User: How can a nanobody grip a bacterial sterol-binding protein at a site where greasy methionine, phenylalanine and leucine side chains lie among threonines and charged residues? It has to cover the nonpolar parts without stranding polar groups that would otherwise face water.

The target sequence is: MLGAFEPGGEKAQKGNGGDGLTVKTVFDRLPEAFQADRAAGVDVVFQFHISGPDGGSWYATVKEGSCSVTRGTHESPTSTIKMADADFVKLIKGELNAMKAFTTGKLMVEGDLMKSQLVEKLFKF

The starting nanobody is: EVQLVESGGGLVQAGGSLRLSCAASGSISSLAVMGWYRQAPGKQRVVVASILRSGRARYSNSVKGRFTISRDNAKNTVYLQMNSLKPEDTAVYYCWLIQENGTLYWGQGTQVTVSS

Co-folded model of the target and the binder:
Amino acid sequence: MLGAFEPGGEKAQKGNGGDGLTVKTVFDRLPEAFQADRAAGVDVVFQFHISGPDGGSWYATVKEGSCSVTRGTHESPTSTIKMADADFVKLIKGELNAMKAFTTGKLMVEGDLMKSQLVEKLFKF
Amino acid sequence: EVQLVESGGGLVQAGGSLRLSCAASGSISSLAVMGWYRQAPGKQRVVVASILRSGRARYSNSVKGRFTISRDNAKNTVYLQMNSLKPEDTAVYYCWLIQENGTLYWGQGTQVTVSS
Repeated sequence: MLGAFEPGGEKAQKGNGGDGLTVKTVFDRLPEAFQADRAAGVDVVFQFHISGPDGGSWYATVKEGSCSVTRGTHESPTSTIKMADADFVKLIKGELNAMKAFTTGKLMVEGDLMKSQLVEKLFKF
Repeated sequence: EVQLVESGGGLVQAGGSLRLSCAASGSISSLAVMGWYRQAPGKQRVVVASILRSGRARYSNSVKGRFTISRDNAKNTVYLQMNSLKPEDTAVYYCWLIQENGTLYWGQGTQVTVSS
């Protein structure tokens, strides 16, 4: 994939962090990673709080087989996932296993733990 | 398979205390994370506390400072000491366990009712 995913593309460059993958570019591309065929009956809001200098907050709304992503904090998320920016990028790159991150405390979950496990089912990078 | 059995729920006045226990049996991995979630009528289920095998604990903001989670790894048992209870803590409390492979188990729950 290209390291930049903005309209007009050629002006946005992100050369650091391996394949040009950053927290922001992950969330920009999250709807494209969405596996609609695995989302039957799913109605959730996943809040992500990513700490660190390259972090931020986004929420993904999954409903009726579709996914949208908004920067910011949702008023009433189903589950909240917290990680440091570097760990999040490693997770997406496959360099950090999600369950290992959870069992070692690098990935924190608030709200509905059971529904938080759907993130790995619903999104494929 | 893993089975989880909760105990210790009941009725208590506001300001009181309860201690919940949850015994896990079966094929439990050495890295299993244990914890508690609760669900009040008409509300979504939410994690209350979790504890790593190392003993490192985490709490939701609503219970931090009032609840203490602990575990006995030899008995595969997790405890929730609930102090300074409020009517808002009224819920069914469920023990949960998640294995290193991601498999999540939960018990049948124990009712906690806090009267004003």

Advisor: All structures and binding changes here are computed, reflecting a model's judgment of each interface rather than measurements. Numbering is sequential along each chain, with no antibody scheme.

The binder's V33, W96 and I98 gather around the target's helical F102. Its framework residues Y37 and W106 cover target M114, while R45 forms a salt bridge with target D112 and V47 makes a backbone hydrogen bond with target G111. This design is the current lead, against which each mutant is compared until one replaces it.

User: What happens with the binder mutations L52I, W96Y and E100P? L52 in CDR2 rests against target T103 and T104. In CDR3, W96 meets target F102 and L113, and E100 grazes target M99.

Advisor: The mutant is predicted to bind much more weakly. It has no reliable placement, so its contacts are unknown. A smaller ring may cover the nonpolar patch less well, or proline may constrain the loop.

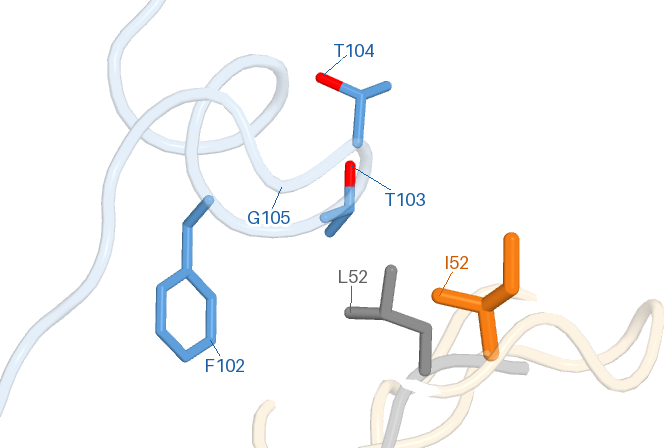
L52I near target F102, T103 and T104, with the old side chain gray, the new one orange and target residues blue. The close-ups each come from a single predicted structure, whose polar contacts are dashed; the text goes by what most predictions agree on, which may be fewer bonds.

User: How about R56T, R58V and N101V? In the binder's CDR2, R56 brushes target T104 and G105 and R58 lies against target M108, while N101 in CDR3 skims target M99.

Advisor: The modelled interface deteriorates sharply, leaving the orientation uncertain. Arginine's long stem can lie along a methionine, and short branched replacements may lack that reach.

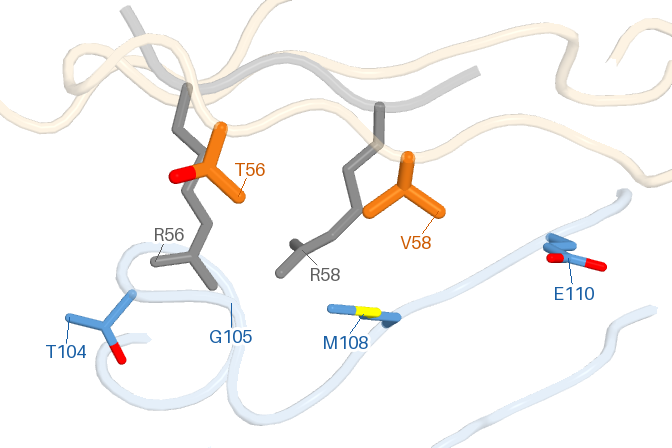
R58V and R56T beside target T104, G105, M108 and E110.

User: Consider L52F, I98L and G102Y. Binder L52 touches the two target threonines, I98 touches target M99 and F102, and G102 hydrogen-bonds through its backbone to target Q117.

Advisor: Predicted binding is far weaker, with no trustworthy arrangement to inspect. Two added aromatic rings might crowd the site, but the three mutations cannot be separated.

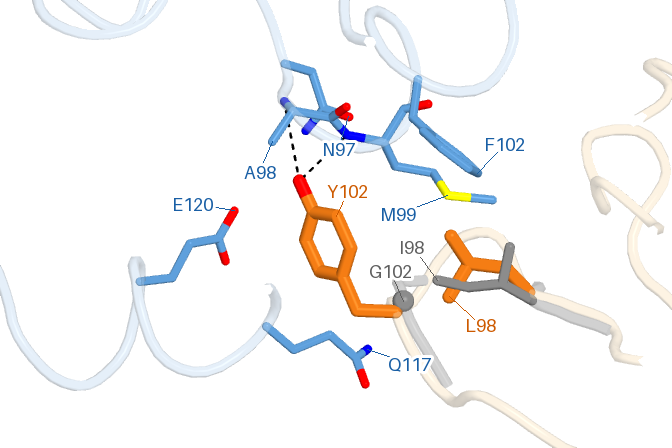
G102Y and I98L near target M99, F102 and Q117.

User: And V33F, L52A and G102I? Binder V33 in CDR1 sits against target F102 and T103, L52 against the threonine pair, and G102 bonds to target Q117.

Advisor: This mutant is expected to bind much more weakly, and it finds no settled position. Phenylalanine may be too large for the space that valine fills against the helix.

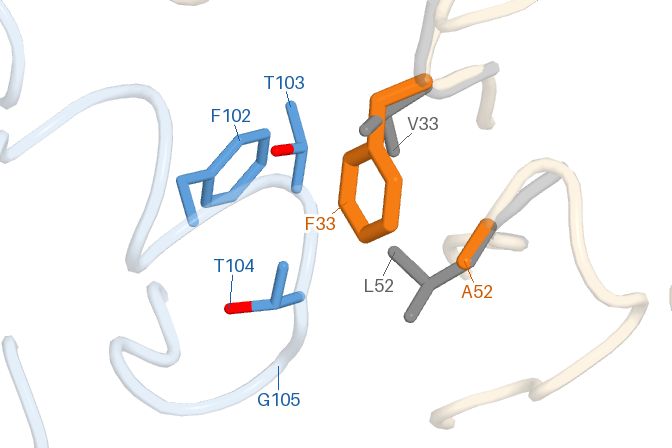
V33F and L52A near target F102, T103 and T104, with the mutant laid onto the earlier design's pose.

User: What do L52T, W96V and Q99I do? Binder L52 contacts the threonines, W96 spans target F102 and L113, and Q99 just reaches target M99.

Advisor: They bring a large deterioration in the modelled interface. The docking is too uncertain to read, though replacing tryptophan with valine plausibly leaves a gap over two hydrophobic side chains.

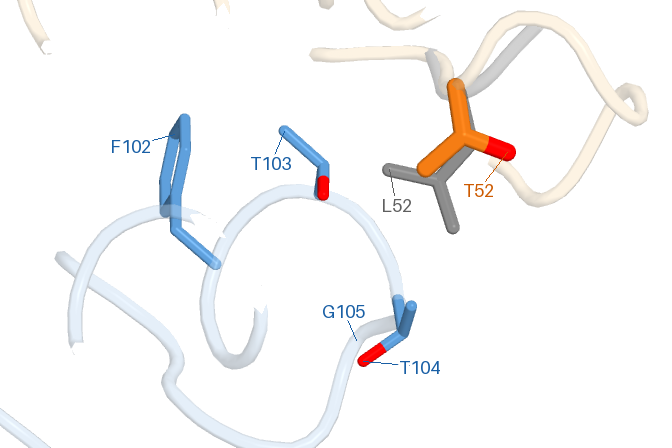
L52T near target F102, T103 and T104, with the mutant superimposed on the earlier design's pose.

User: Take V33I, L52F and L104D. Binder V33 and L52 share target T103, and L104 in CDR3 leans on target M114.

Advisor: Much weaker binding is predicted, without a dependable binding geometry. Aspartate puts a charge where leucine meets a methionine, and removing that charge from water could be costly.

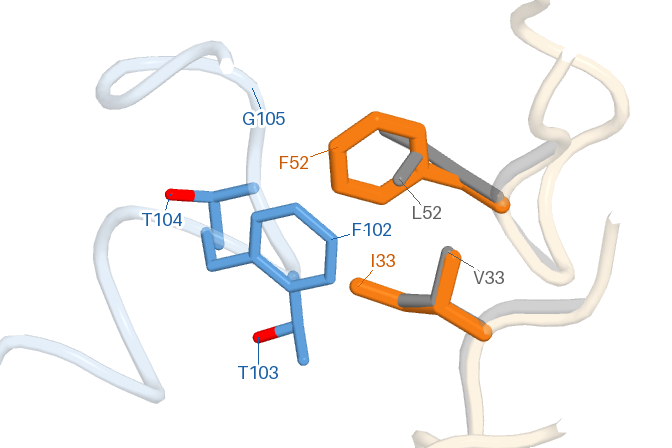
L52F and V33I near target F102, T103 and T104, with the mutant placed on the earlier design's pose.

User: What about I98G, E100N and L104Y, all in CDR3? Binder I98 covers target M99 and F102, E100 brushes that methionine, and L104 meets target M114.

Advisor: The modelled interface deteriorates greatly, and no clear placement emerges. Glycine removes the side chain at a hydrophobic contact and may also loosen the loop.

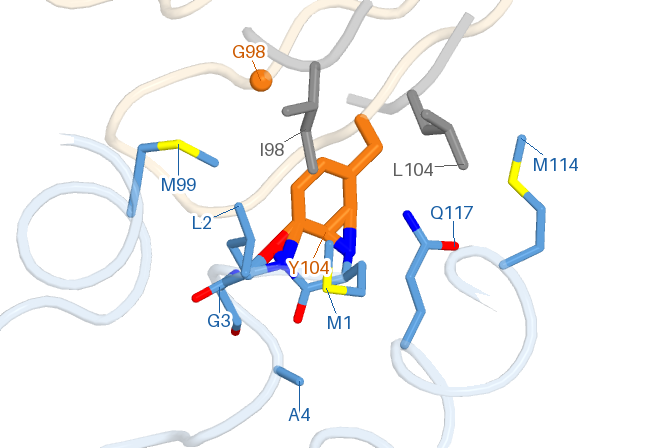
L104Y and I98G near target M99, M114 and Q117.

User: How do L31Y, L52S and L104M fare? Binder L31 in CDR1 grazes target T103, L52 rests on the threonine pair, and L104 on target M114.

Advisor: The mutant is predicted to bind far more weakly. Its position is unresolved, so contacts offer no explanation, although serine does give up most of leucine's nonpolar surface.

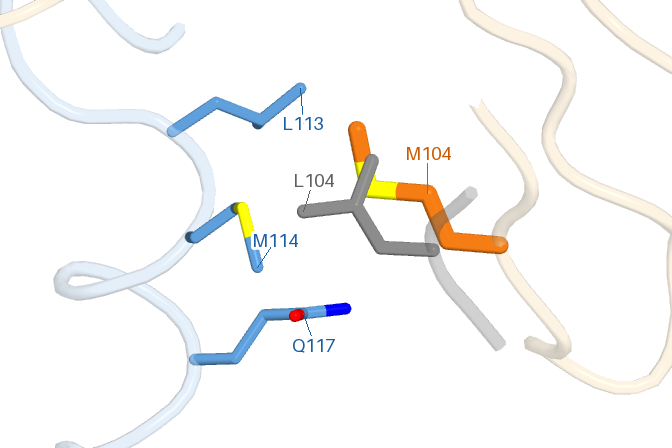
L104M beside target L113, M114 and Q117.

User: Suppose the mutations are V33I, N101D and G102R. Binder V33 touches target F102 and T103, N101 skims target M99, and G102 bonds to target Q117.

Advisor: Computed binding is much weaker, with no credible docking. Two new charges near a methionine may be poorly accommodated, or isoleucine may crowd the helix.

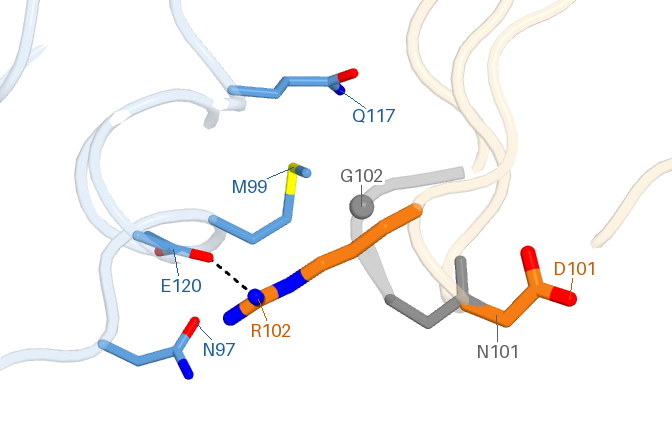
G102R and N101D near target N97, M99, Q117 and E120.

User: What comes of L31I, L52V and I98V? Binder L31 brushes target T103, L52 contacts target T103 and T104, and I98 contacts target M99 and F102.

Advisor: The modelled interface deteriorates. Binder I31 has no consistent contact, V52 only grazes target T103, and V98 keeps target F102 but loses M99. Binder A32 now meets target T103, perhaps too little to offset the thinner coverage.

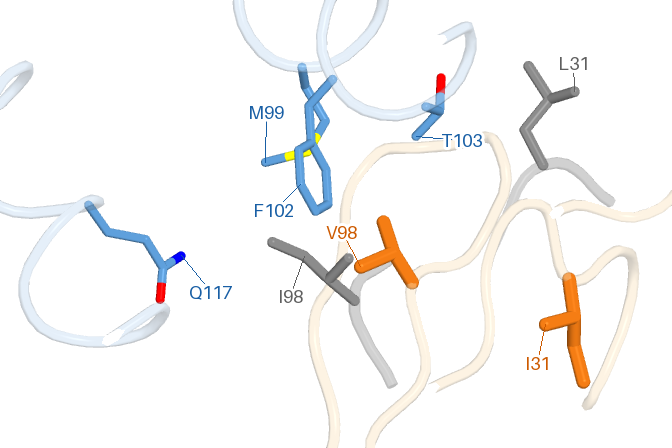
I98V and L31I near target M99, F102 and T103.

User: And I98V with Q99F and L104F? Binder I98 lies on target M99 and F102, Q99 skims that methionine, and L104 touches target M114.

Advisor: This combination is predicted to bind more weakly. Binder F104 reaches target L113 and M114, V98 holds F102, and F99 brushes target T103, which binder A32 also meets. However, binder V33 loses target F102, L52 loses target T103, and the bond to target Q117 disappears. The new rings may shift neighboring contacts.

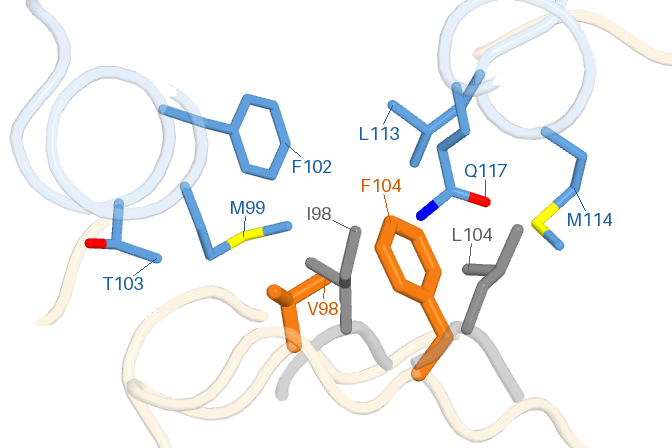
I98V and L104F near target M99, F102, L113 and M114.

User: What about R56L, R58G and L104I? Binder R56 grazes target T104 and G105, R58 lies along target M108, and L104 meets target M114.

Advisor: The modelled interface deteriorates severely, and the binder cannot be placed with confidence. Glycine leaves no side chain to cover the target's strand at M108, which may contribute.

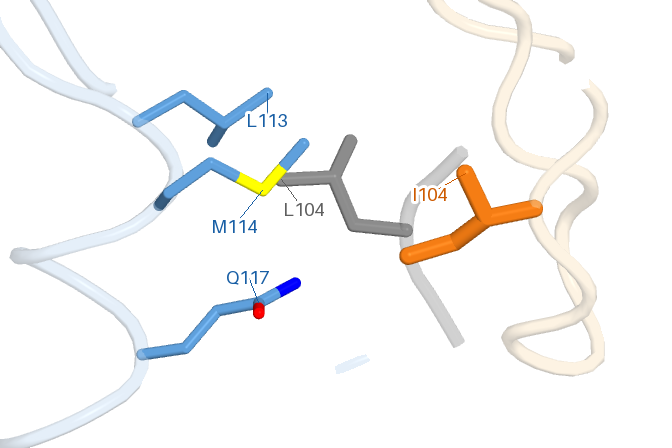
L104I beside target L113, M114 and Q117.

User: How do I28T, S54D and I98V fare? Binder I28 in CDR1 and S54 in CDR2 make no consistent target contact, while I98 touches target M99 and F102.

Advisor: The mutant is predicted to bind more tightly and becomes the current lead, carrying all three mutations forward. Binder T28 and D54 stay clear of the target, V98 keeps target F102, and binder A32 gains target T103. Binder L52 loosens from both threonines, and the bond to target Q117 goes. These contacts do not explain the gain. Since I98V also occurs in two mutants with weaker predicted binding, it cannot simply take the credit.

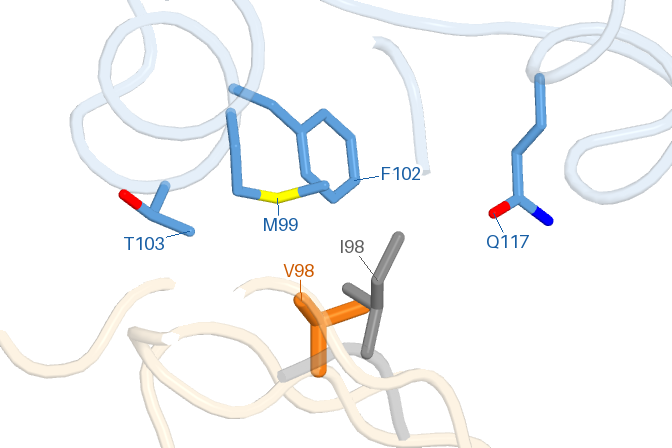
I98V near target M99, F102, T103 and Q117.

User: From there, what do A32T, N101S and G102T do? Binder A32 rests on target T103, N101 now lacks a consistent contact, and G102 brushes target M1 and M99.

Advisor: The modelled interface improves, so this becomes the current lead with all three retained. Binder S101 nestles against target K100 and T103 and hydrogen-bonds to the latter. Binder T32 keeps that threonine, T102 grazes target M99, and V98 adds target M99 and T103. A small polar side chain plausibly lets CDR3 settle closer to the helix, though no mutation is tested alone.

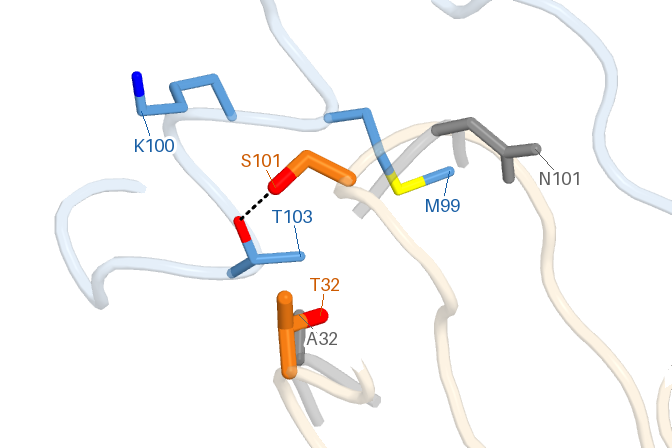
N101S and A32T beside target M99, K100 and T103.

User: Consider T32L, L52Y and W96F. Binder T32 touches target T103, L52 lightly skims the target from F102 to G105, and W96 spans target F102 and L113.

Advisor: Predicted binding is much weaker. Binder L32 keeps target T103, Y52 covers target T103 through G105, and binder T102 gains target M99. But F96 holds only target L113, and binder S101 loses its hydrogen bond and its contact with target K100. The added bulk may displace CDR3 while the smaller ring leaves target F102 less covered.

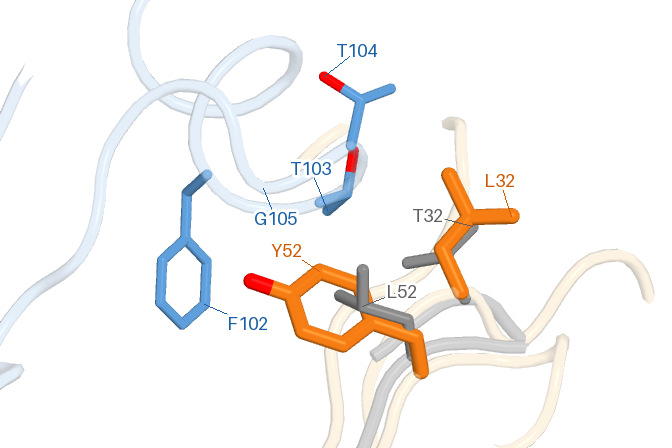
L52Y and T32L near target F102, T103, T104 and G105.

User: What happens with R56Q, T102D and L104M? In the current lead, binder R56 hydrogen-bonds to the backbone of target T104, T102 grazes target M99, and L104 lies against target L113.

Advisor: The modelled interface deteriorates markedly. Binder D102 meets target M99 and forms a salt bridge with target K100, binder E100 makes a backbone hydrogen bond to that lysine, and M104 keeps target L113. Yet Q56 loses contact, binder V33 and V98 both leave target F102, and S101 leaves the lysine. The new polar links probably cannot repay the lost hydrophobic contact.

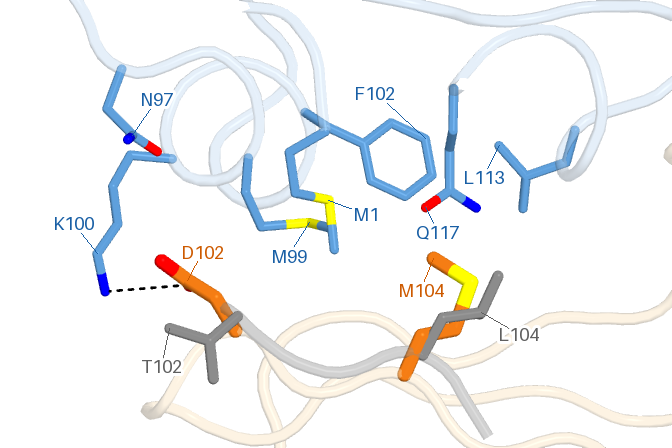
L104M and T102D near target M99, K100, F102 and L113.

User: And the binder mutations R58G, T103F and L104V? R58 lies along target M108, the binder's own T103 has no consistent contact, and L104 touches target L113.

Advisor: The mutant is expected to bind far more weakly. The binder shifts, and its F103 contacts target M99, F102, L113 and Q117. Meanwhile G58 only brushes target M108, V104 loses contact, and S101 leaves target K100. The new ring may gain its place at the expense of the established fit.

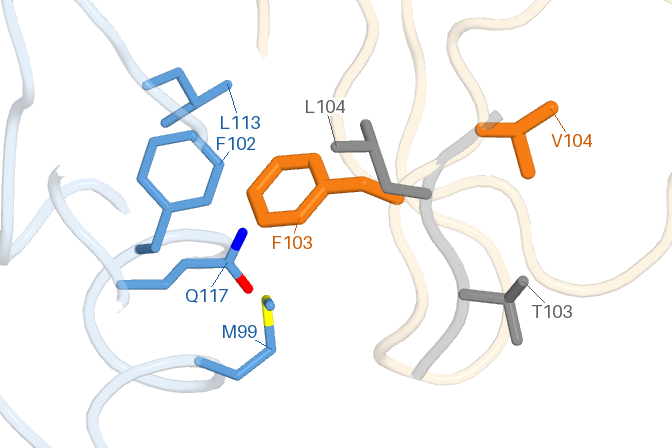
T103F and L104V near target M99, F102, L113 and Q117, with the old binder laid onto the new pose.

User: Which design comes out best overall?

Advisor: It is the one carrying I28T, A32T, S54D, I98V, N101S and G102T. It is predicted to bind much more tightly than the start, though confidence in its interface is only moderate.

Its sequence is: EVQLVESGGGLVQAGGSLRLSCAASGSTSSLTVMGWYRQAPGKQRVVVASILRDGRARYSNSVKGRFTISRDNAKNTVYLQMNSLKPEDTAVYYCWLVQESTTLYWGQGTQVTVSS

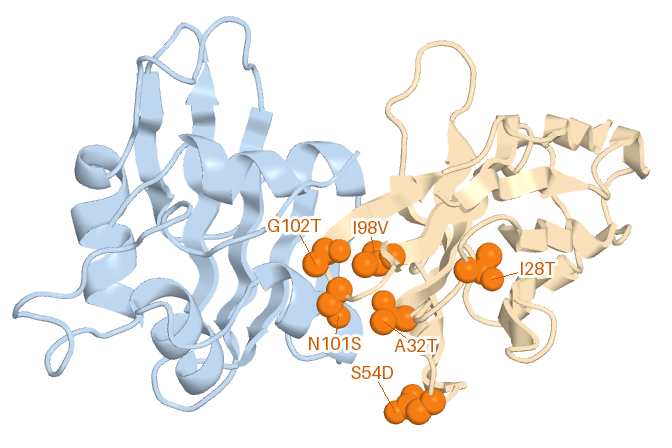
The whole final complex, with the target pale blue, the binder pale orange and side chains that differ from the start as orange spheres.

User: So what does this target want from a binder?

Advisor: The predictions favor compact hydrophobic coverage of target M99, F102 and L113, supplied by binder V33, W96, V98 and L104. Around target T103 they favor small residues, with threonine at binder position 32 and a hydrogen-bonding serine at 101. Long arginines suit CDR2, where R56 reaches the backbone of target T104 and R58 lies along target M108.

The framework, never varied here, supplies the rest. Binder Y37 and W106 cover target M114, R45 pairs with target D112, and V47 and Q44 hydrogen-bond to the backbone at target G111 and T78, respectively.

The predictions disfavor shrinking binder W96, shortening those arginines, enlarging V33, and putting bulk or charge at binder position 102. Every mutant replacing binder L52 or L104 also fares worse. Because mutations always come in threes, these are tendencies rather than isolated effects. Above all, the predictions argue against adding a ring or salt bridge at the cost of existing contacts with the target's helix around F102.